# Swapping side chains on a minibinder for an importin N-terminal domain-containing protein

The target, an importin N-terminal domain-containing protein from Herpotrichiellaceae (possibly just one domain of it): MSRTYETTVRQALQMAQNSPTGELDPQILQILENYLTQLWGRIQAQPETYVMTVLEFAVFNLFRARAEFQNETARKAISRYWDSHTASNNTSNSEPQN

The starting 92-residue minibinder: SEAEAAEAADEARVASLQSEIEAAVKNGELNEKKLEKLAKEITKLSFKGKQQMLPIIHELIFSLHKQGKLTKSTKKTLIALQDKVADSVKIQ

Computed backbone of the complex, before any changes:
């Protein structure tokens, strides 16, 4: 079920990214806006800690210019996304000799 | 149609800009001046062109990170470019 929902959202995202004008089929826009609303709710529930997935960020980034996202919570979530996904990979495990 | 011709021109422009960004990273030329130039050129693209640039920059950041080639300076500049492009996009 969640895979089907994610597939639907990914397909809608691709259609949005390929729109010549940014005008979307209302059904496609509704899918993305529903996902966005749910995502924004998750961010607001944990405004200092929530880390968006790659899919979540791709959808959020598409709509981030909207007025409701012009705030510190959104800026922090975006910054946290990049920091978390591009952190130095010092998962060099404990030294083998120890 | 005019829309189709503009879209084709934008696709060529996107490919050229992608190559320019990749070359600037490779040659160590991605500085603040280059950022400003690239941002101005990208924000002149059509909506579709801007939308194509978002995943291009995102994937470049992730690719460089996976290769161990994402310096702090390059990361900061590419993220700033991504932010400028994303802020200029308006879905209707």
């Amino acid at each position: 079920m969640s895979r089907t929902y994610e597939t639907t959202v990914r397909q809608a995202l691709q259609m949005a990214q390929n729109s010549p004008t940014g005008e979307l089929d209302p059904q496609i826009l509704q899918i993305l806006e529903n996902y966005l609303t749910q995502l924004w709710g998750r961010i607001q529930a944990q405004p200092e800690t929530y880390v968006m997935t790659v899919l979540e960020f791709a959808v959020f980034n598409l709509f981030r210019a909207r007025a409701e996202f012009q705030n510190e919570t959104a800026r922090k979530a975006i910054s946290r996304y990049w920091d978390s996904h591009t952190a130095s990979n010092n998962t060099s495990n404990s030294e083998p000799q120890n | 149609s005019e829309a189709e011709a503009a879209e084709a021109a934008d696709e060529a422009r996107v490919a050229s800009l992608q190559s320019e960004i990749e070359a600037a990273v490779k040659n160590g030329e991605l500085n603040e001046k280059k950022l400003e130039k690239l941002a101005k050129e990208i924000t002149k693209l059509s909506f579709k062109g801007k939308q194509q640039m978002l995943p291009i920059i995102h994937e470049l950041i992730f690719s460089l990170h996976k290769q161990g080639k994402l310096t702090k300076s390059t990361k900061k500049t590419l993220i700033a470019l991504q932010d400028k492009v994303a802020d200029s996009v308006k879905i209707q």

The binder uses helices 3 and 4 and its tail to reach the target's S19–L24 loop, a stretch from F57 to R64, and the helical surface around W82 and T86. All structures and binding effects here are computed, not measured. Each trial makes swaps in the binder and is compared with the parent sequence, the best design up to that point.

## Trial 1: Q51N and Q82H

Binder Q51 touches target Q17 and L62, while binder Q82 lies against target W82. The predicted effect on binding is an improvement, and this becomes the parent sequence. N51 keeps only Q17, and H82 adds target F57. Binder A86 and V89 also gain target N61 and L62, respectively. The surfaces may fit more closely, but neither swap can be credited alone.

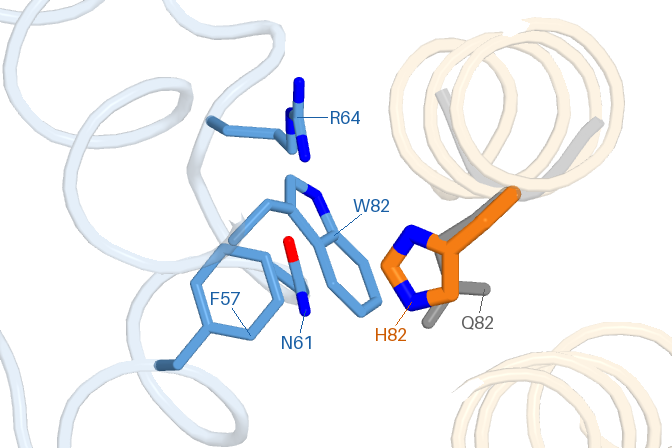
Q82H near target F57, N61, R64 and W82, with the old side chain gray, the new one orange and target residues blue. Here and below, any dashes link polar atoms that lie close in one sampled model; the description keeps to bonds found in a majority of the models.

## Trial 2: F47I and K72L

Binder F47 covers target S19, T21 and G22; binder K72 has no lasting contact. The pair is worth a look, because it is predicted to impair binding. I47 reaches only T21 and L72 stays clear, suggesting that a branched side chain covers this loop less well than a flat ring.

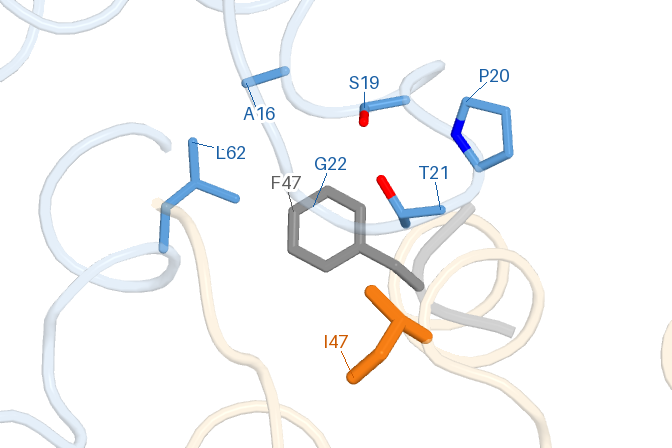
F47I beside the target's S19–G22 loop.

## Trial 3: I79R and H82T

Binder I79 and H82 both meet target W82, and H82 also meets F57. With these swaps, the modelled complex seems just as tightly bound. R79 keeps W82, hydrogen-bonds to target S79 and forms a salt bridge with target D83, while T82 only grazes W82. Gains and losses may cancel.

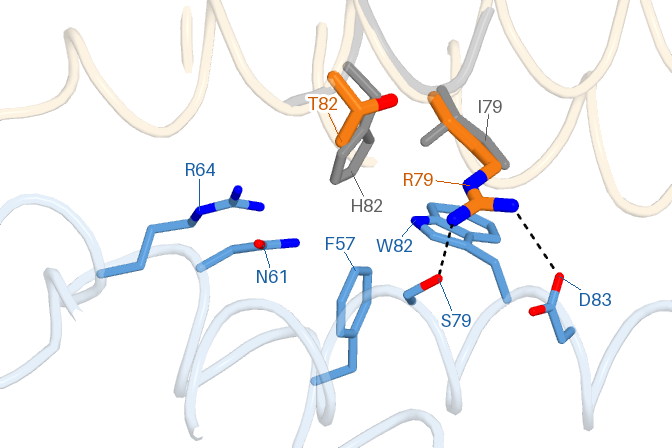
I79R and H82T near target F57, S79, W82 and D83.

## Trial 4: L54Y and K72W

Neither L54 nor K72 of the binder consistently reaches the target. The computed effect on binding is a reduction. Y54 meets target N61 and W72 finds no partner, while binder V89 loses target L62. The tyrosine's bulk may disturb the neighboring fit.

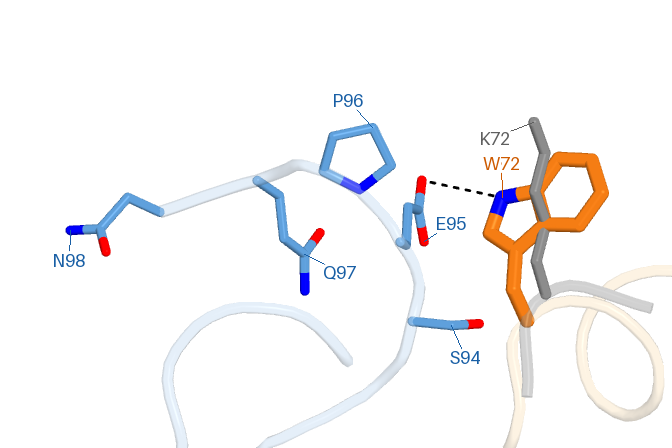
K72W with target residues S94–N98.

## Trial 5: I61R and D87N

Binder I61 rests against target W82, and binder D87 forms a salt bridge with target R64. These swaps are predicted to impair binding. R61 keeps W82 and hydrogen-bonds to target T86, but binder F62 loses target W82 and H85, and binder L70 loses T86. N87 retains a hydrogen bond to R64. The long arginine may crowd its neighbors, though the lost charge could also matter.

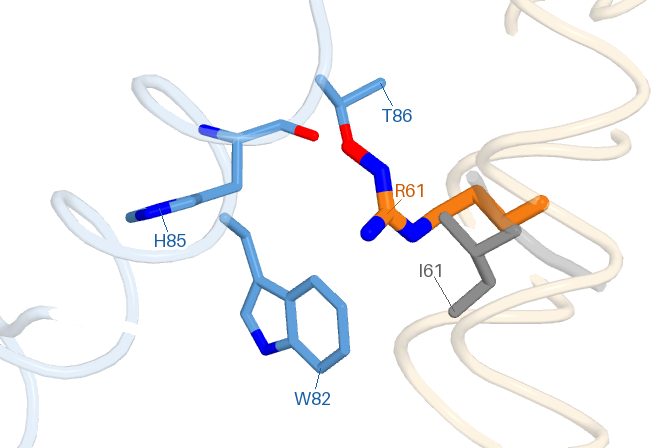
I61R beside target W82, H85 and T86.

## Trial 6: K90M and Q92N

Binder K90 grazes target G22. Binder Q92 touches G22 and E23, with a backbone hydrogen bond to G22. The modelled complex seems just as tightly bound after the swaps. M90 has no regular partner, and N92 keeps only the backbone bond, which needs no particular side chain.

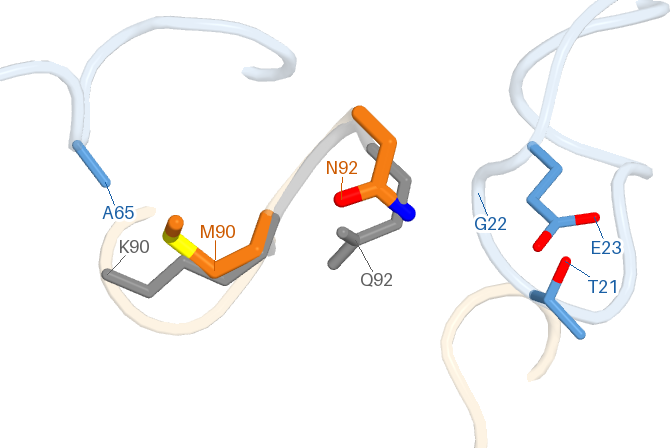
K90M and Q92N near target T21, G22 and E23.

## Trial 7: H65T and A86Y

Binder H65 touches target T86 and A87 and hydrogen-bonds to their backbone; binder A86 sits against target N61 and R64. The predicted effect on binding is a large reduction. T65 merely touches T86. Y86 gains hydrogen bonds to the backbone of target R64 and A65, but binder D83 and D87 lose R64, and binder V89 loses target L62. The tyrosine may be too large here.

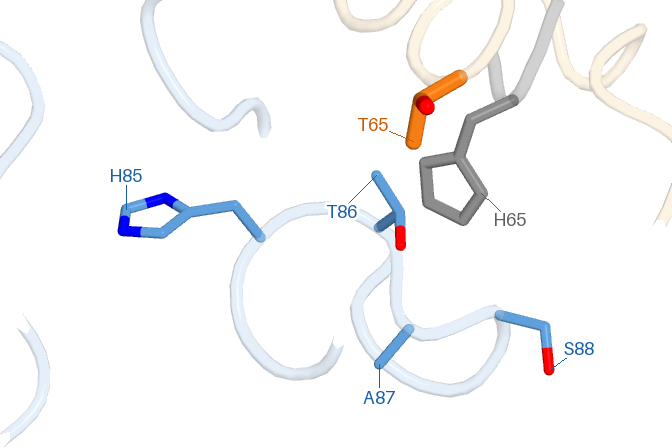
H65T beside target H85, T86, A87 and S88.

## Trial 8: H65N and A86Y

Binder H65, at target T86 and A87, now becomes asparagine, while binder A86, at target N61 and R64, again becomes tyrosine. This pair is predicted to impair binding severely. N65 touches T86 without the hydrogen bonds, Y86 keeps alanine's partners, and binder V89 again loses target L62. Both trials change both positions, so they cannot separate the causes.

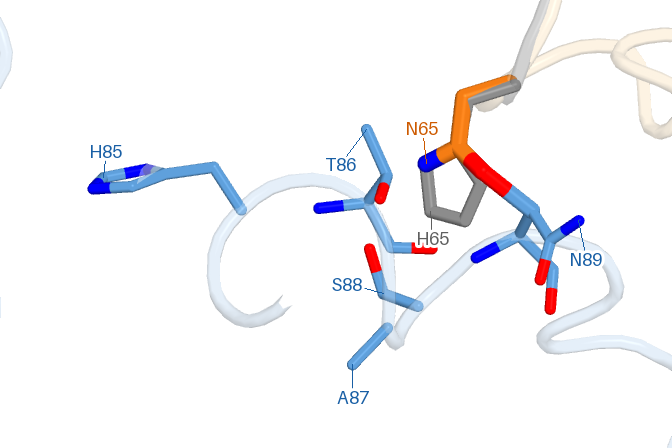
H65N beside target residues H85–N89.

## Trial 9: H58F and K75Y

Binder H58 nestles among target F57, Y81 and W82, hydrogen-bonding to Y81. Binder K75 bonds to target D83 and T86. With these swaps, the complex seems far more loosely bound in the prediction. No reliable binding arrangement emerges, so new contacts cannot be read. Losing histidine's hydrogen bonding or lysine's charge could each contribute.

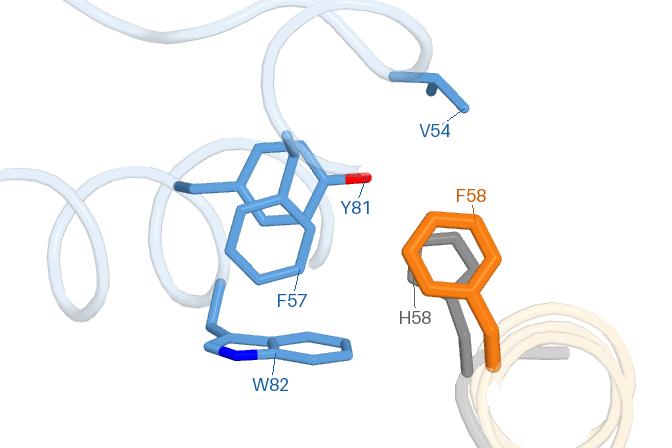
H58F with target V54, F57, Y81 and W82.

## Trial 10: K48E and I91F

Binder K48 touches target N18, and binder I91 fits against target L24, L62 and F63. The computed effect on binding is a reduction. E48 adds target P20. F91 spreads to target A16, G22 and L29 but leaves L62, as does binder V89. The ring may shift the tail, although the charge reversal at position 48 is also a candidate.

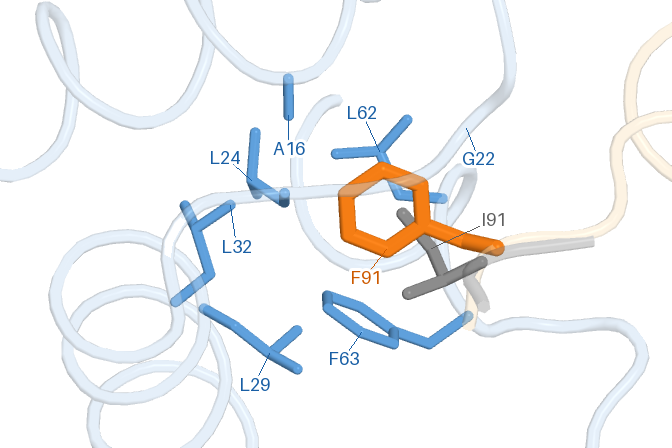
I91F among target A16, G22, L24, L29, L62 and F63.

## Trial 11: P55E and F62M

Binder P55 makes no persistent contact, while binder F62 touches target W82 and H85. The pair is worth a look, because it improves predicted binding, and it becomes the parent sequence. M62 adds target Y81 and T86, and binder F47 and K48 gain backbone hydrogen bonds to target P20 and S19. Flexible methionine may fit this surface better. E55 stays off the target, but removing a proline could help helix 3 settle.

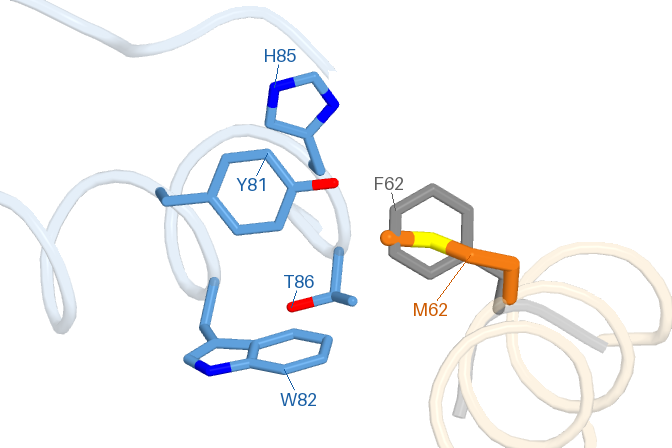
F62M against target Y81, W82, H85 and T86.

## Trial 12: D87W and K90E

Binder D87 pairs with target R64, and binder K90 brushes target G22. With both replaced, the modelled complex seems just as tightly bound. W87 trades the salt bridge for contact with target Q70, and E90 still brushes G22. That bridge appears replaceable.

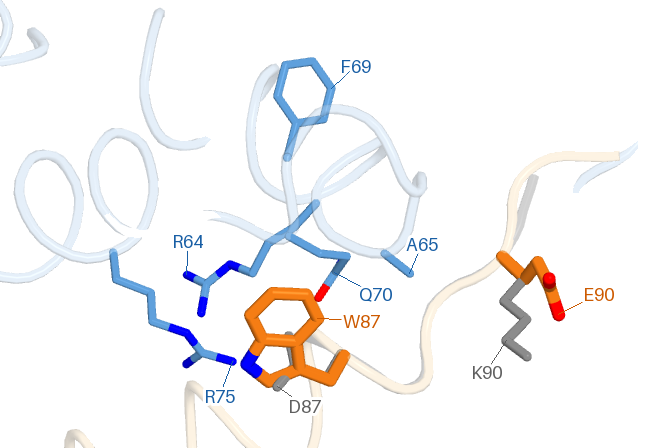
D87W and K90E with target R64, A65, F69, Q70 and R75.

## Trial 13: E7Q and I91M

Binder E7 only skims target P20; binder I91 meets target L24, L62 and F63. The predicted effect on binding is neutral. Q7 has no stable contact, and M91 keeps isoleucine's partners, suggesting that another aliphatic side chain can serve this hydrophobic patch.

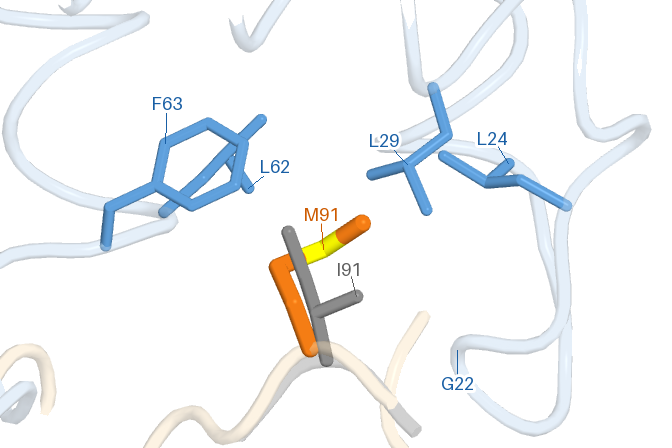
I91M near target L24, L62 and F63.

## Trial 14: K48L and K75R

Binder K48 touches target N18 and bonds to the S19 backbone, while binder K75 hydrogen-bonds to target T86. These swaps don't move predicted binding. L48 keeps N18 without the backbone bond. R75 keeps the T86 bond and pairs with target D83, so arginine seems able to do lysine's job.

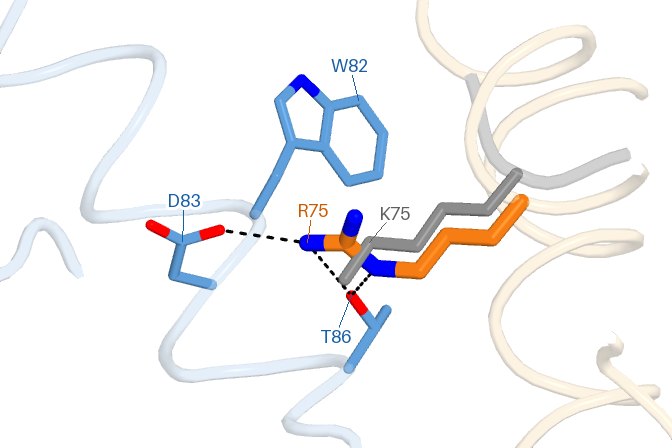
K75R near target W82, D83 and T86.

## Trial 15: H65N and Q92D

Binder H65 meets target T86 and A87, and binder Q92 lies along target T21–E23. With these swaps, the modelled complex seems just as tightly bound. N65 hydrogen-bonds to the T86 backbone, while D92 lets go of the target. Tolerance of H65N here points to A86Y as the likelier problem in trials 7 and 8, although the parent sequence has since changed.

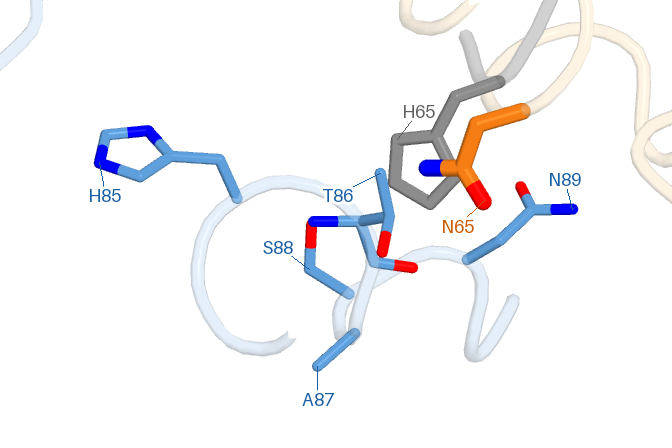
H65N with target H85, T86, A87, S88 and N89.

## Trial 16: H82D and V89L

Binder H82 touches target F57 and W82, and binder V89 touches target L62. The computed effect on binding is neutral. D82 keeps only W82, and L89 keeps L62. As in trial 3, the histidine's contact with F57 seems dispensable.

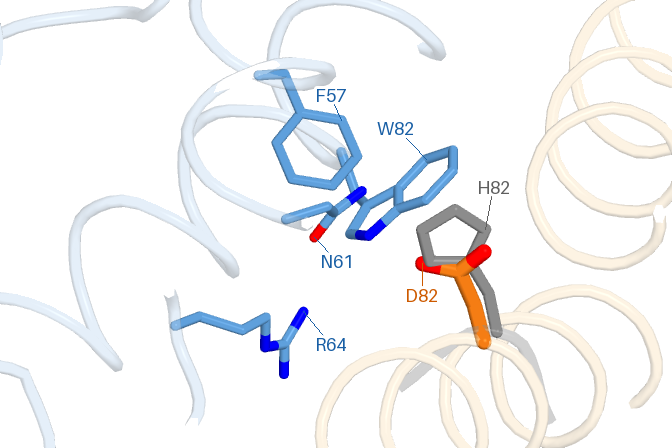
H82D near target F57, N61, R64 and W82.

## Trial 17: I61V and I79L

Binder I61 and I79 both lean on target W82. These swaps don't move predicted binding. V61 and L79 each stay against the tryptophan, which apparently accepts modest changes in aliphatic shape.

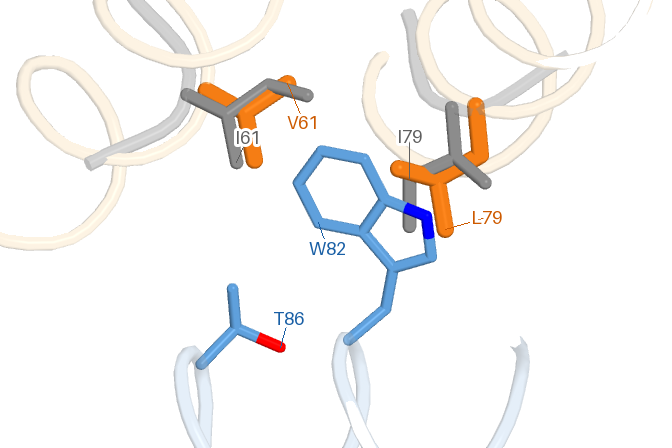
I61V and I79L near target W82 and T86.

## Trial 18: F47D and I79L

Binder F47 spans the target's S19–G22 loop, and binder I79 meets target W82. With these swaps, the modelled complex seems more loosely bound. D47 touches only T21, while L79 keeps W82. Binder V89 and Q92 also lose contacts with target L62 and G22. Since I79L was tolerated in trial 17, losing the ring is the likely cause, consistent with trial 2.

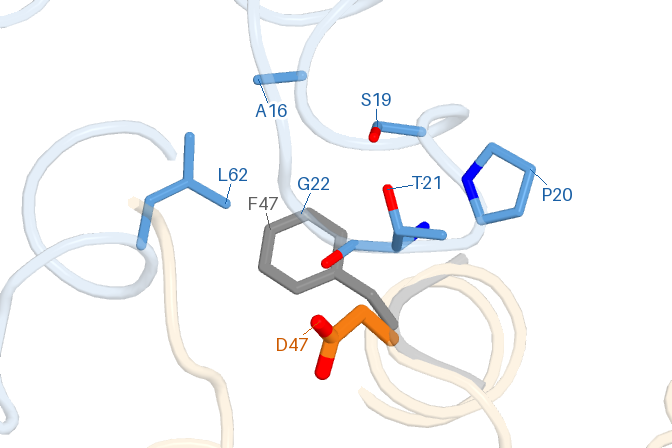
F47D beside target S19, P20, T21 and G22.

## Trial 19: S46Y and K75L

Binder S46 brushes target P20, and binder K75 hydrogen-bonds to target T86. The predicted effect on binding is a large reduction. Y46 finds no regular partner, and neighboring F47 loses target S19, P20 and T21. L75 touches T86 but cannot hydrogen-bond through its side chain. Either the disturbed loop contact or the loss of lysine's charged tip could be responsible.

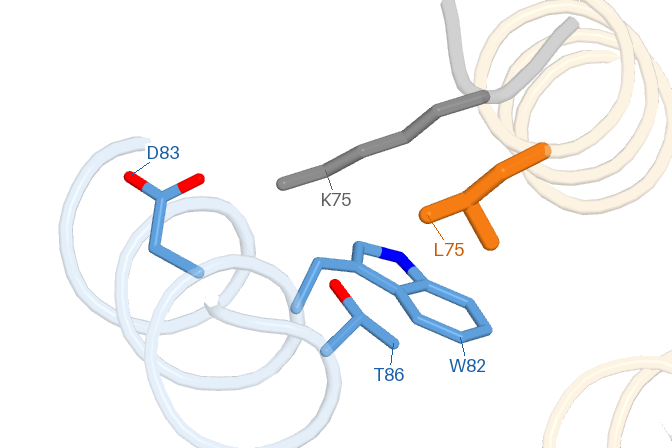
K75L near target W82, D83 and T86.

## The resulting design

The best design comes from trial 11 and carries Q51N, P55E, F62M and Q82H. Its predicted binding is far better than the starting design's, and its interface is modelled with confidence.

Its sequence: SEAEAAEAADEARVASLQSEIEAAVKNGELNEKKLEKLAKEITKLSFKGKNQMLEIIHELIMSLHKQGKLTKSTKKTLIALHDKVADSVKIQ

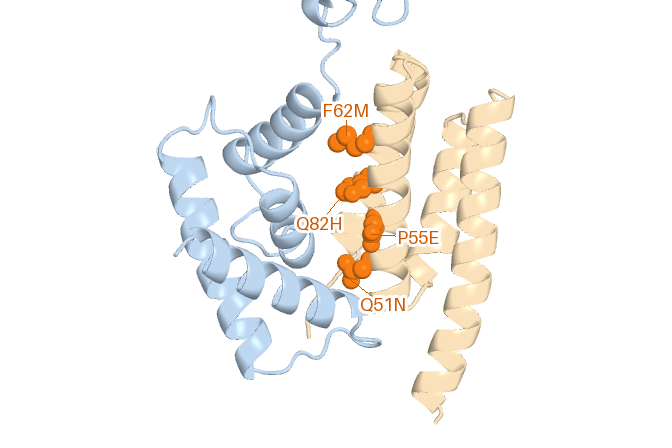
The final complex, with the target pale blue, the binder pale orange and side chains that differ from the start as orange spheres.

## What this target wants from a binder

Around target W82, the predictions favor methionine at binder position 62, aliphatic residues at 61 and 79, and histidine at 58, hydrogen-bonded to target Y81. Binder position 75 does best with lysine or arginine, which can reach target D83 and T86. Positions 65 and 82 accept some smaller polar residues.

At the target's S19–G22 loop, the predictions favor phenylalanine at binder position 47. The patch of target L24, L62 and F63 suits valine or leucine at binder position 89 and isoleucine or methionine at 91. Every design that loses the contact between binder V89 and target L62 has weaker predicted binding. Beside target R64, the predictions favor keeping the binder's small A86; binder D83 also forms a salt bridge there, while D87 appears replaceable.

They disfavor designs with large aromatics at binder positions 46, 54, 86 or 91, arginine at 61, phenylalanine at 58, or an uncharged residue at 75. Because all swaps came in pairs, these preferences remain inferences. Extra contacts alone do not bring better predicted binding, especially when neighboring ones are lost.